The target is a peroxiredoxin from Chloroflexota.

Target sequence: MPLQVGNRIPEFSFFDSNHKERNSKEFIGTKTLFAFFPGAFTDVCTDELCQIDNMMNRFNDSGVKVVGISSDSPFVLNAWATQNGISYDLISDYNLDCIDAFGVSFTGLAGLSNYRSSNRAVFVADQDGILVYSWMGEHPGIIPDYDSILNHI

Starting binder: NPPDAYELSPEAAIRLLEQLAEAILPATDPETAEHLIEHFLRFFRPYRESDDPEVRAAAERHFREILERYPDNPLLRAVAAEQ

Every structure and binding outcome here is a computed prediction, and none has been measured.

## Step 1: E22K

With E22K, would the binder be predicted to hold the target more firmly than the starting design does?

Result: Yes, more firmly. In the binder's first helix, E22 only grazes target Q83, whereas K22 packs against it, and binder Q19 gains a hydrogen bond to Q83. Lysine's longer, flexible chain probably reaches this residue better. The E22K design becomes the baseline, the best so far, on which further substitutions are made.

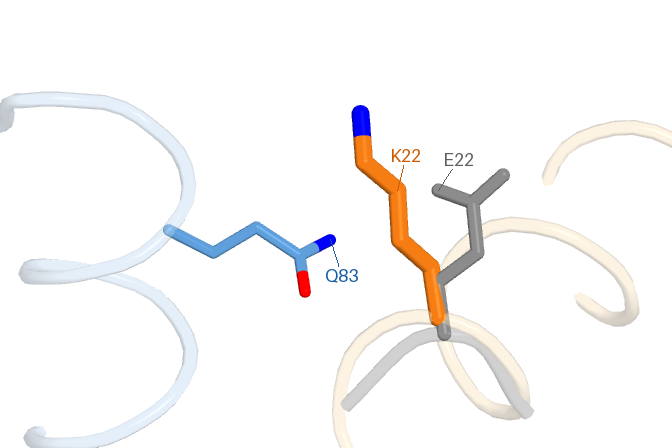
E22K beside target Q83, with the old side chain gray, the new one orange and target residues blue. Throughout, dashed lines are the polar contacts of just the one model drawn; the discussion ignores those that don't recur across predictions.

## Step 2: A5V

Should the A5V variant bind worse than the baseline?

Result: No, it is predicted to bind about the same. In the binder's N-terminal loop, A5 rests on target G108. Valine keeps that contact and adds target S113, to no evident benefit. A5 stays.

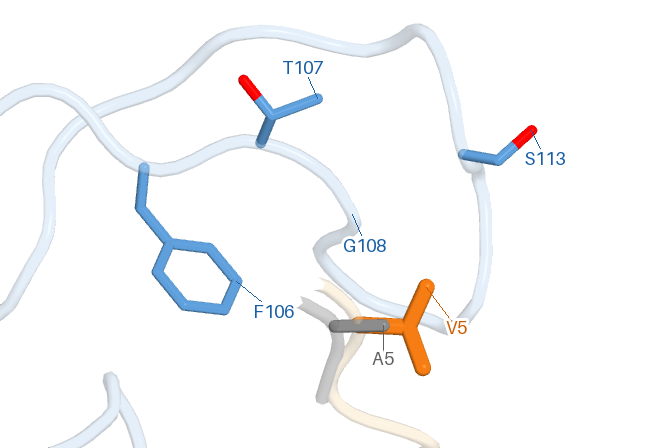
A5V with target F106, T107, G108 and S113.

## Step 3: D4Y

What would you expect from D4Y?

Result: Expect weaker binding, likely. Binder loop residue D4 skims target F106, T107 and G108, and tyrosine only skims F106, T107 and E138. The ring finds no firm packing, though these faint contacts do not explain the loss. D4 stays.

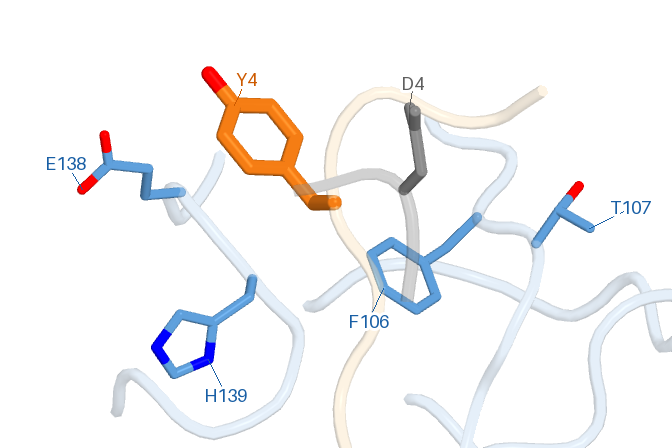
D4Y with target F106, T107, E138 and H139.

## Step 4: L20V

If you introduce L20V, does predicted binding go down?

Result: No, it goes up. Both side chains pack from the first helix onto target F41, and binder H39 gains a hydrogen bond to the backbone of target A40. The smaller valine may let the binder settle closer around this target loop. L20V joins the baseline.

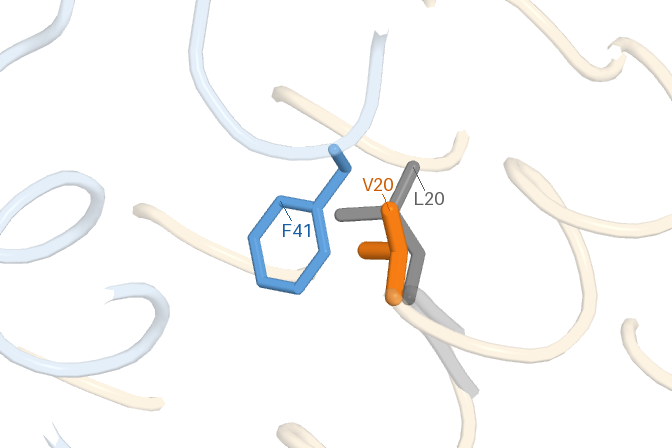
L20V beside target F41.

## Step 5: A5V/Q19G

Would A5V/Q19G give a firmer predicted hold?

Result: No, about as firm as before. V5 packs on target G108, which A5 only brushes in this baseline. In the first helix, G19 loses glutamine's packing on target F41 and its side-chain hydrogen bond to target Q83, keeping the backbone bond. Binder A23 loses its hold on F41 and Q83, and binder H35 its hydrogen bond to target S73. The contacts do not explain why these losses cost so little. Neither substitution is kept.

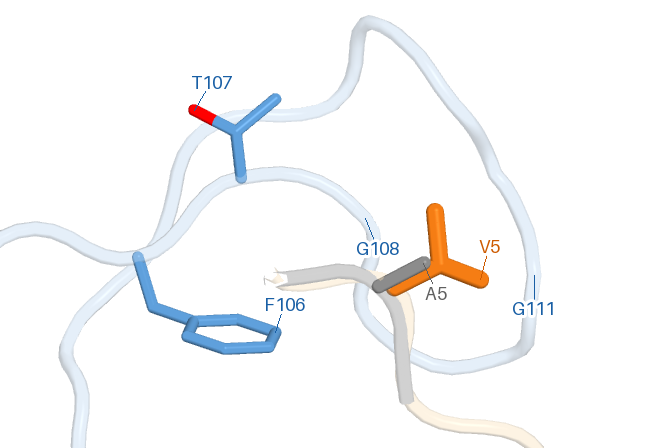
A5V with target F106, T107, G108 and G111.

## Step 6: L36W

Should the L36W variant bind worse than the baseline?

Result: Yes, it is predicted to bind far worse. L36, in the binder's second helix, packs against target F41, V76 and A79. With tryptophan, no reliable bound arrangement emerges, so its contacts are unknown. The bulky ring probably cannot fit this hydrophobic patch. L36 stays.

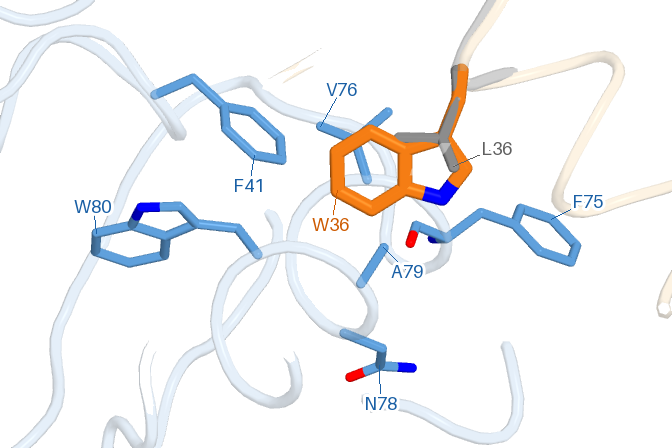
L36W laid onto the earlier design's pose, with target F41, F75, V76, N78, A79 and W80.

## Step 7: L16W

What would you expect from L16W?

Result: Expect weaker binding, likely. From the first helix, L16 packs on target F41 and T42, while tryptophan keeps only F41. Binder F43 gains contacts with target L109 and Y115, but binder H39 loses its hydrogen bond to the target A40 backbone. The large ring may shift how the binder sits. L16 stays.

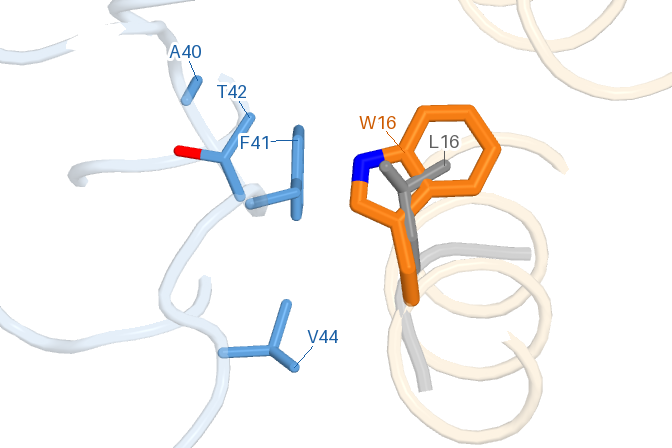
L16W with target A40, F41, T42 and V44.

## Step 8: Q19G

If you introduce Q19G alone, does predicted binding go down?

Result: No, it holds steady. Glycine again keeps only the backbone hydrogen bond to target Q83. The bonds from binder A23 to Q83 and from binder H39 to target A40 also disappear. The glutamine side chain seems to matter less than its contacts suggest, but removing it gains nothing. Q19 stays.

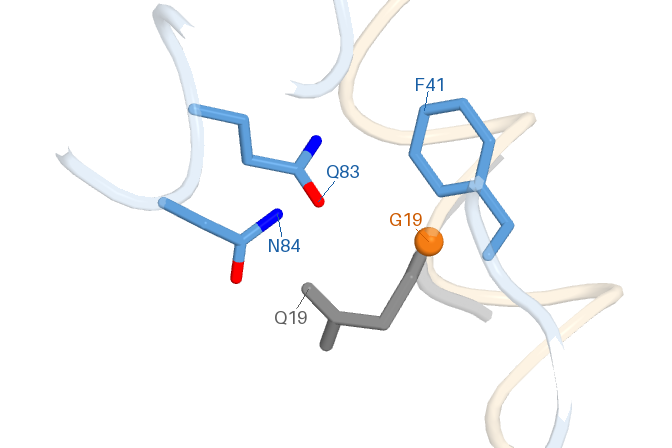
Q19G with target F41, Q83 and N84.

## Step 9: E7L

Would E7L give a firmer predicted hold?

Result: No, a less firm one. Either residue at this binder loop position makes only glancing contact with target A110 and G111, and binder R15 even gains a hydrogen bond to the target V44 backbone. The contacts do not account for the drop; perhaps leucine is left exposed to water, which suits glutamate better. E7 stays.

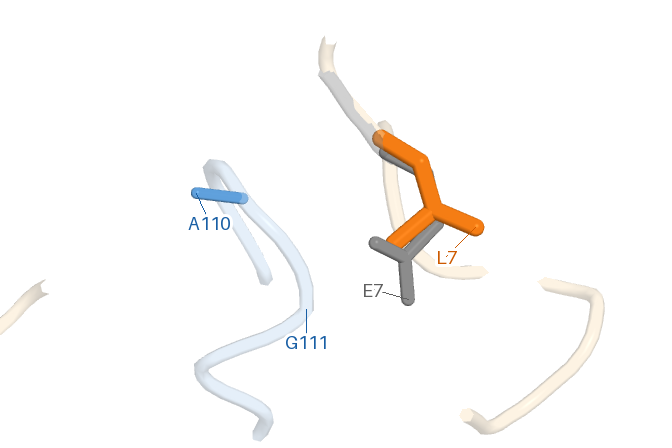
E7L with target A110 and G111.

## Step 10: K22H

Should the K22H variant bind worse than the baseline?

Result: Yes, far worse in the prediction. Histidine, like the original glutamate, only grazes target Q83. Binder A23 loses its backbone hydrogen bond to Q83, and binder H35 its packing on target S73. Lysine's reach again appears to matter, although the fall is large for these changes. K22 stays.

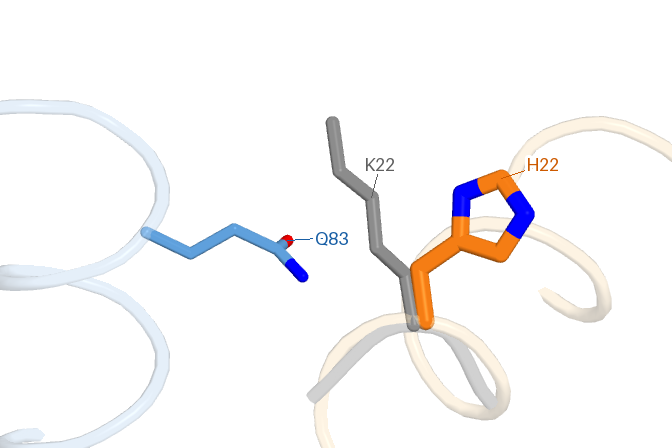
K22H beside target Q83.

## Step 11: V20I

What would you expect from V20I?

Result: Expect weaker binding, likely. Isoleucine packs on target F41 just as valine does, so the contacts offer no explanation. Since valine also outperforms leucine here, one extra carbon may be too much for the space. V20 stays.

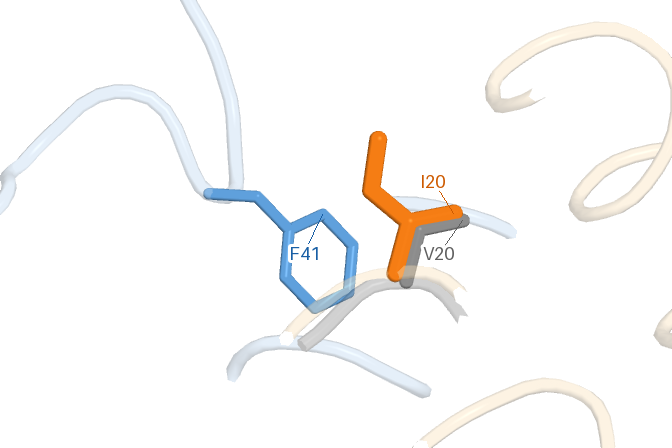
V20I beside target F41.

## Step 12: L16V

If you introduce L16V, does predicted binding go down?

Result: Yes, it drops. Valine still touches target F41 and T42, and binder H39 gains packing on F41, so no lost contact accounts for it. With both a larger and a smaller residue faring worse, leucine probably fills this space best of the three. L16 stays.

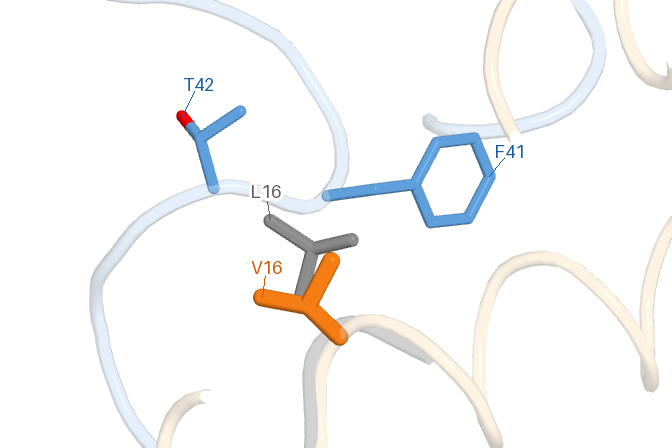
L16V with target F41 and T42.

## Step 13: D4G/H39Y

Would D4G/H39Y give a firmer predicted hold?

Result: Yes, firmer. G4, like D4, only skims target F106 and T107. In the second helix, Y39 keeps histidine's hydrogen bond to the target A40 backbone and its packing on V76. It adds packing on target A40 and F41 and a hydrogen bond to target D72, while binder R42 gains one to target Y115. Tyrosine's ring and hydroxyl plausibly suit this partly hydrophobic, partly polar site, but neither substitution is tested alone, so credit cannot be assigned. Both join the baseline.

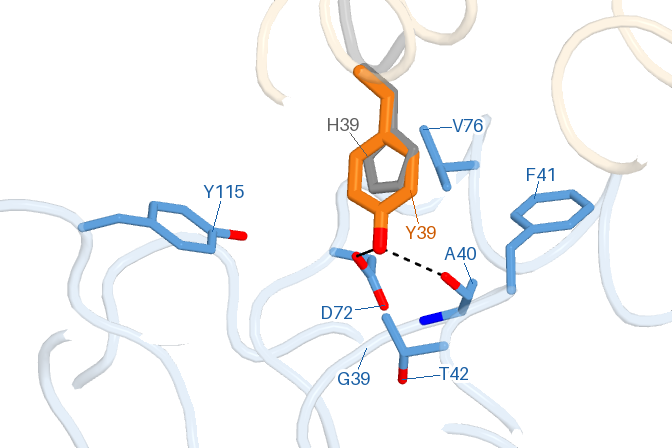
H39Y with target G39, A40, F41, T42, D72, V76 and Y115.

## Step 14: L36Y

Should the L36Y variant bind worse than the baseline?

Result: Yes, it is predicted to bind far worse. Leucine packs on target V76 and A79, whereas tyrosine, like tryptophan, yields no trustworthy model of the complex. This suggests too little room for a large aromatic ring against the target helix. L36 stays.

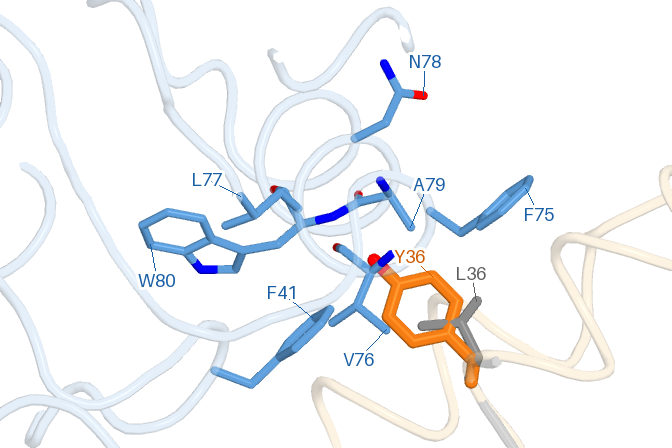
L36Y laid onto the earlier design's pose, with target F41, F75, V76, L77, N78, A79 and W80.

## Step 15: Q19G

What would you expect from Q19G on the current baseline?

Result: Expect roughly unchanged binding. The glutamine side chain's contacts with target F41 and Q83 go, as do those of binder K22 and A23 with Q83. Binder R15 gains a hydrogen bond to the target V44 backbone and binder Y39 packs on target D72, which may compensate. Q19 stays.

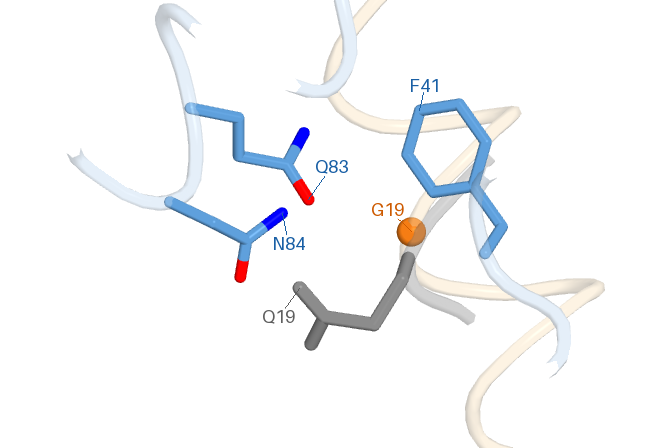
Q19G with target F41, Q83 and N84.

## Step 16: A5V

If you introduce A5V on this baseline, does predicted binding go down?

Result: No, it holds steady. Alanine packs on target G108, while valine only brushes F106, T107, G108 and G111. Binder R15 gains a hydrogen bond to the target V44 backbone. Either small side chain seems acceptable here, and A5 stays.

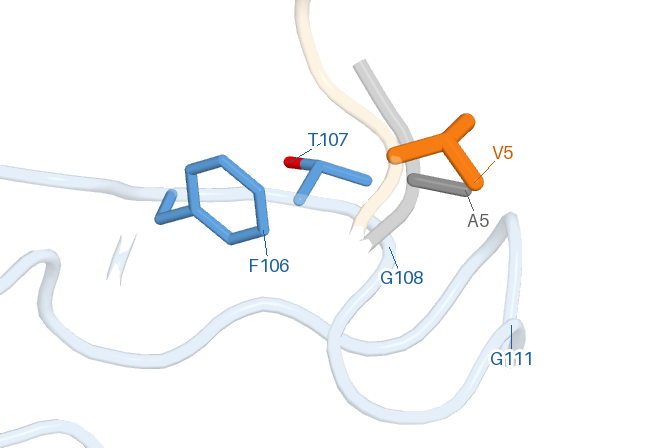
A5V with target F106, T107, G108 and G111.

## Step 17: Q19G/S50D

Would Q19G/S50D give a firmer predicted hold?

Result: No, about as firm as before. Binder loop position 50 makes no lasting target contact as serine or aspartate. G19 retains only its backbone hydrogen bond to target Q83, and binder K22 and A23 lose their contacts with Q83, while binder Y6 gains packing on target L109. The outcome matches Q19G alone, suggesting that S50D matters little. Neither is kept.

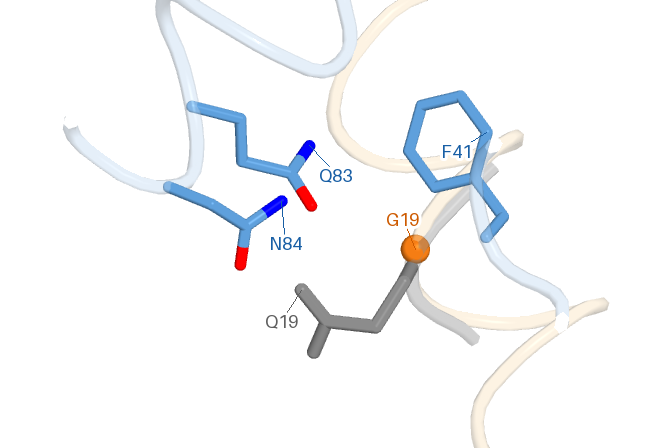
Q19G with target F41, Q83 and N84.

## What the target wants

The best design carries D4G/L20V/E22K/H39Y. It is predicted to bind far better than the starting binder, with a confidently modelled interface.

Final binder: NPPGAYELSPEAAIRLLEQVAKAILPATDPETAEHLIEYFLRFFRPYRESDDPEVRAAAERHFREILERYPDNPLLRAVAAEQ

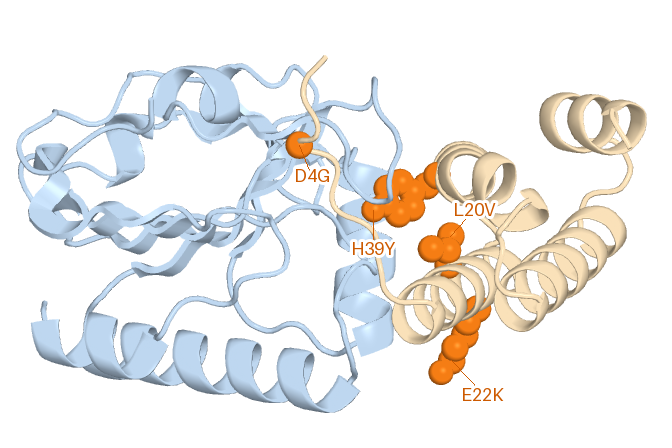
The final complex, with the target pale blue, the binder pale orange and side chains that differ from the start as orange spheres.

The predictions favor closely fitted hydrophobic side chains around target F41: leucine at binder position 16 and the smaller valine at 20, with A23 alongside. They favor leucine at 36 against target V76 and A79, and lysine at 22 to reach target Q83. Tyrosine at 39, favored together with glycine at 4, combines packing with hydrogen bonds to target A40 and D72.

Other modelled contacts come from positions never varied. Binder Y6 packs on target F106 and H139 to G141, and makes backbone hydrogen bonds to G108, A110 and G111. Binder R42, F43 and P46 cover target L112, binder E31 and H35 meet target F75, and binder R15 bonds to target T46.

The tested changes at binder positions 5, 19 and 50 make little predicted difference. Above all, the predictions argue against large aromatics at 36 and histidine at 22. They also disfavor tryptophan or valine at 16, residues larger than valine at 20, and tyrosine at 4 or leucine at 7, where the binder only skims the target.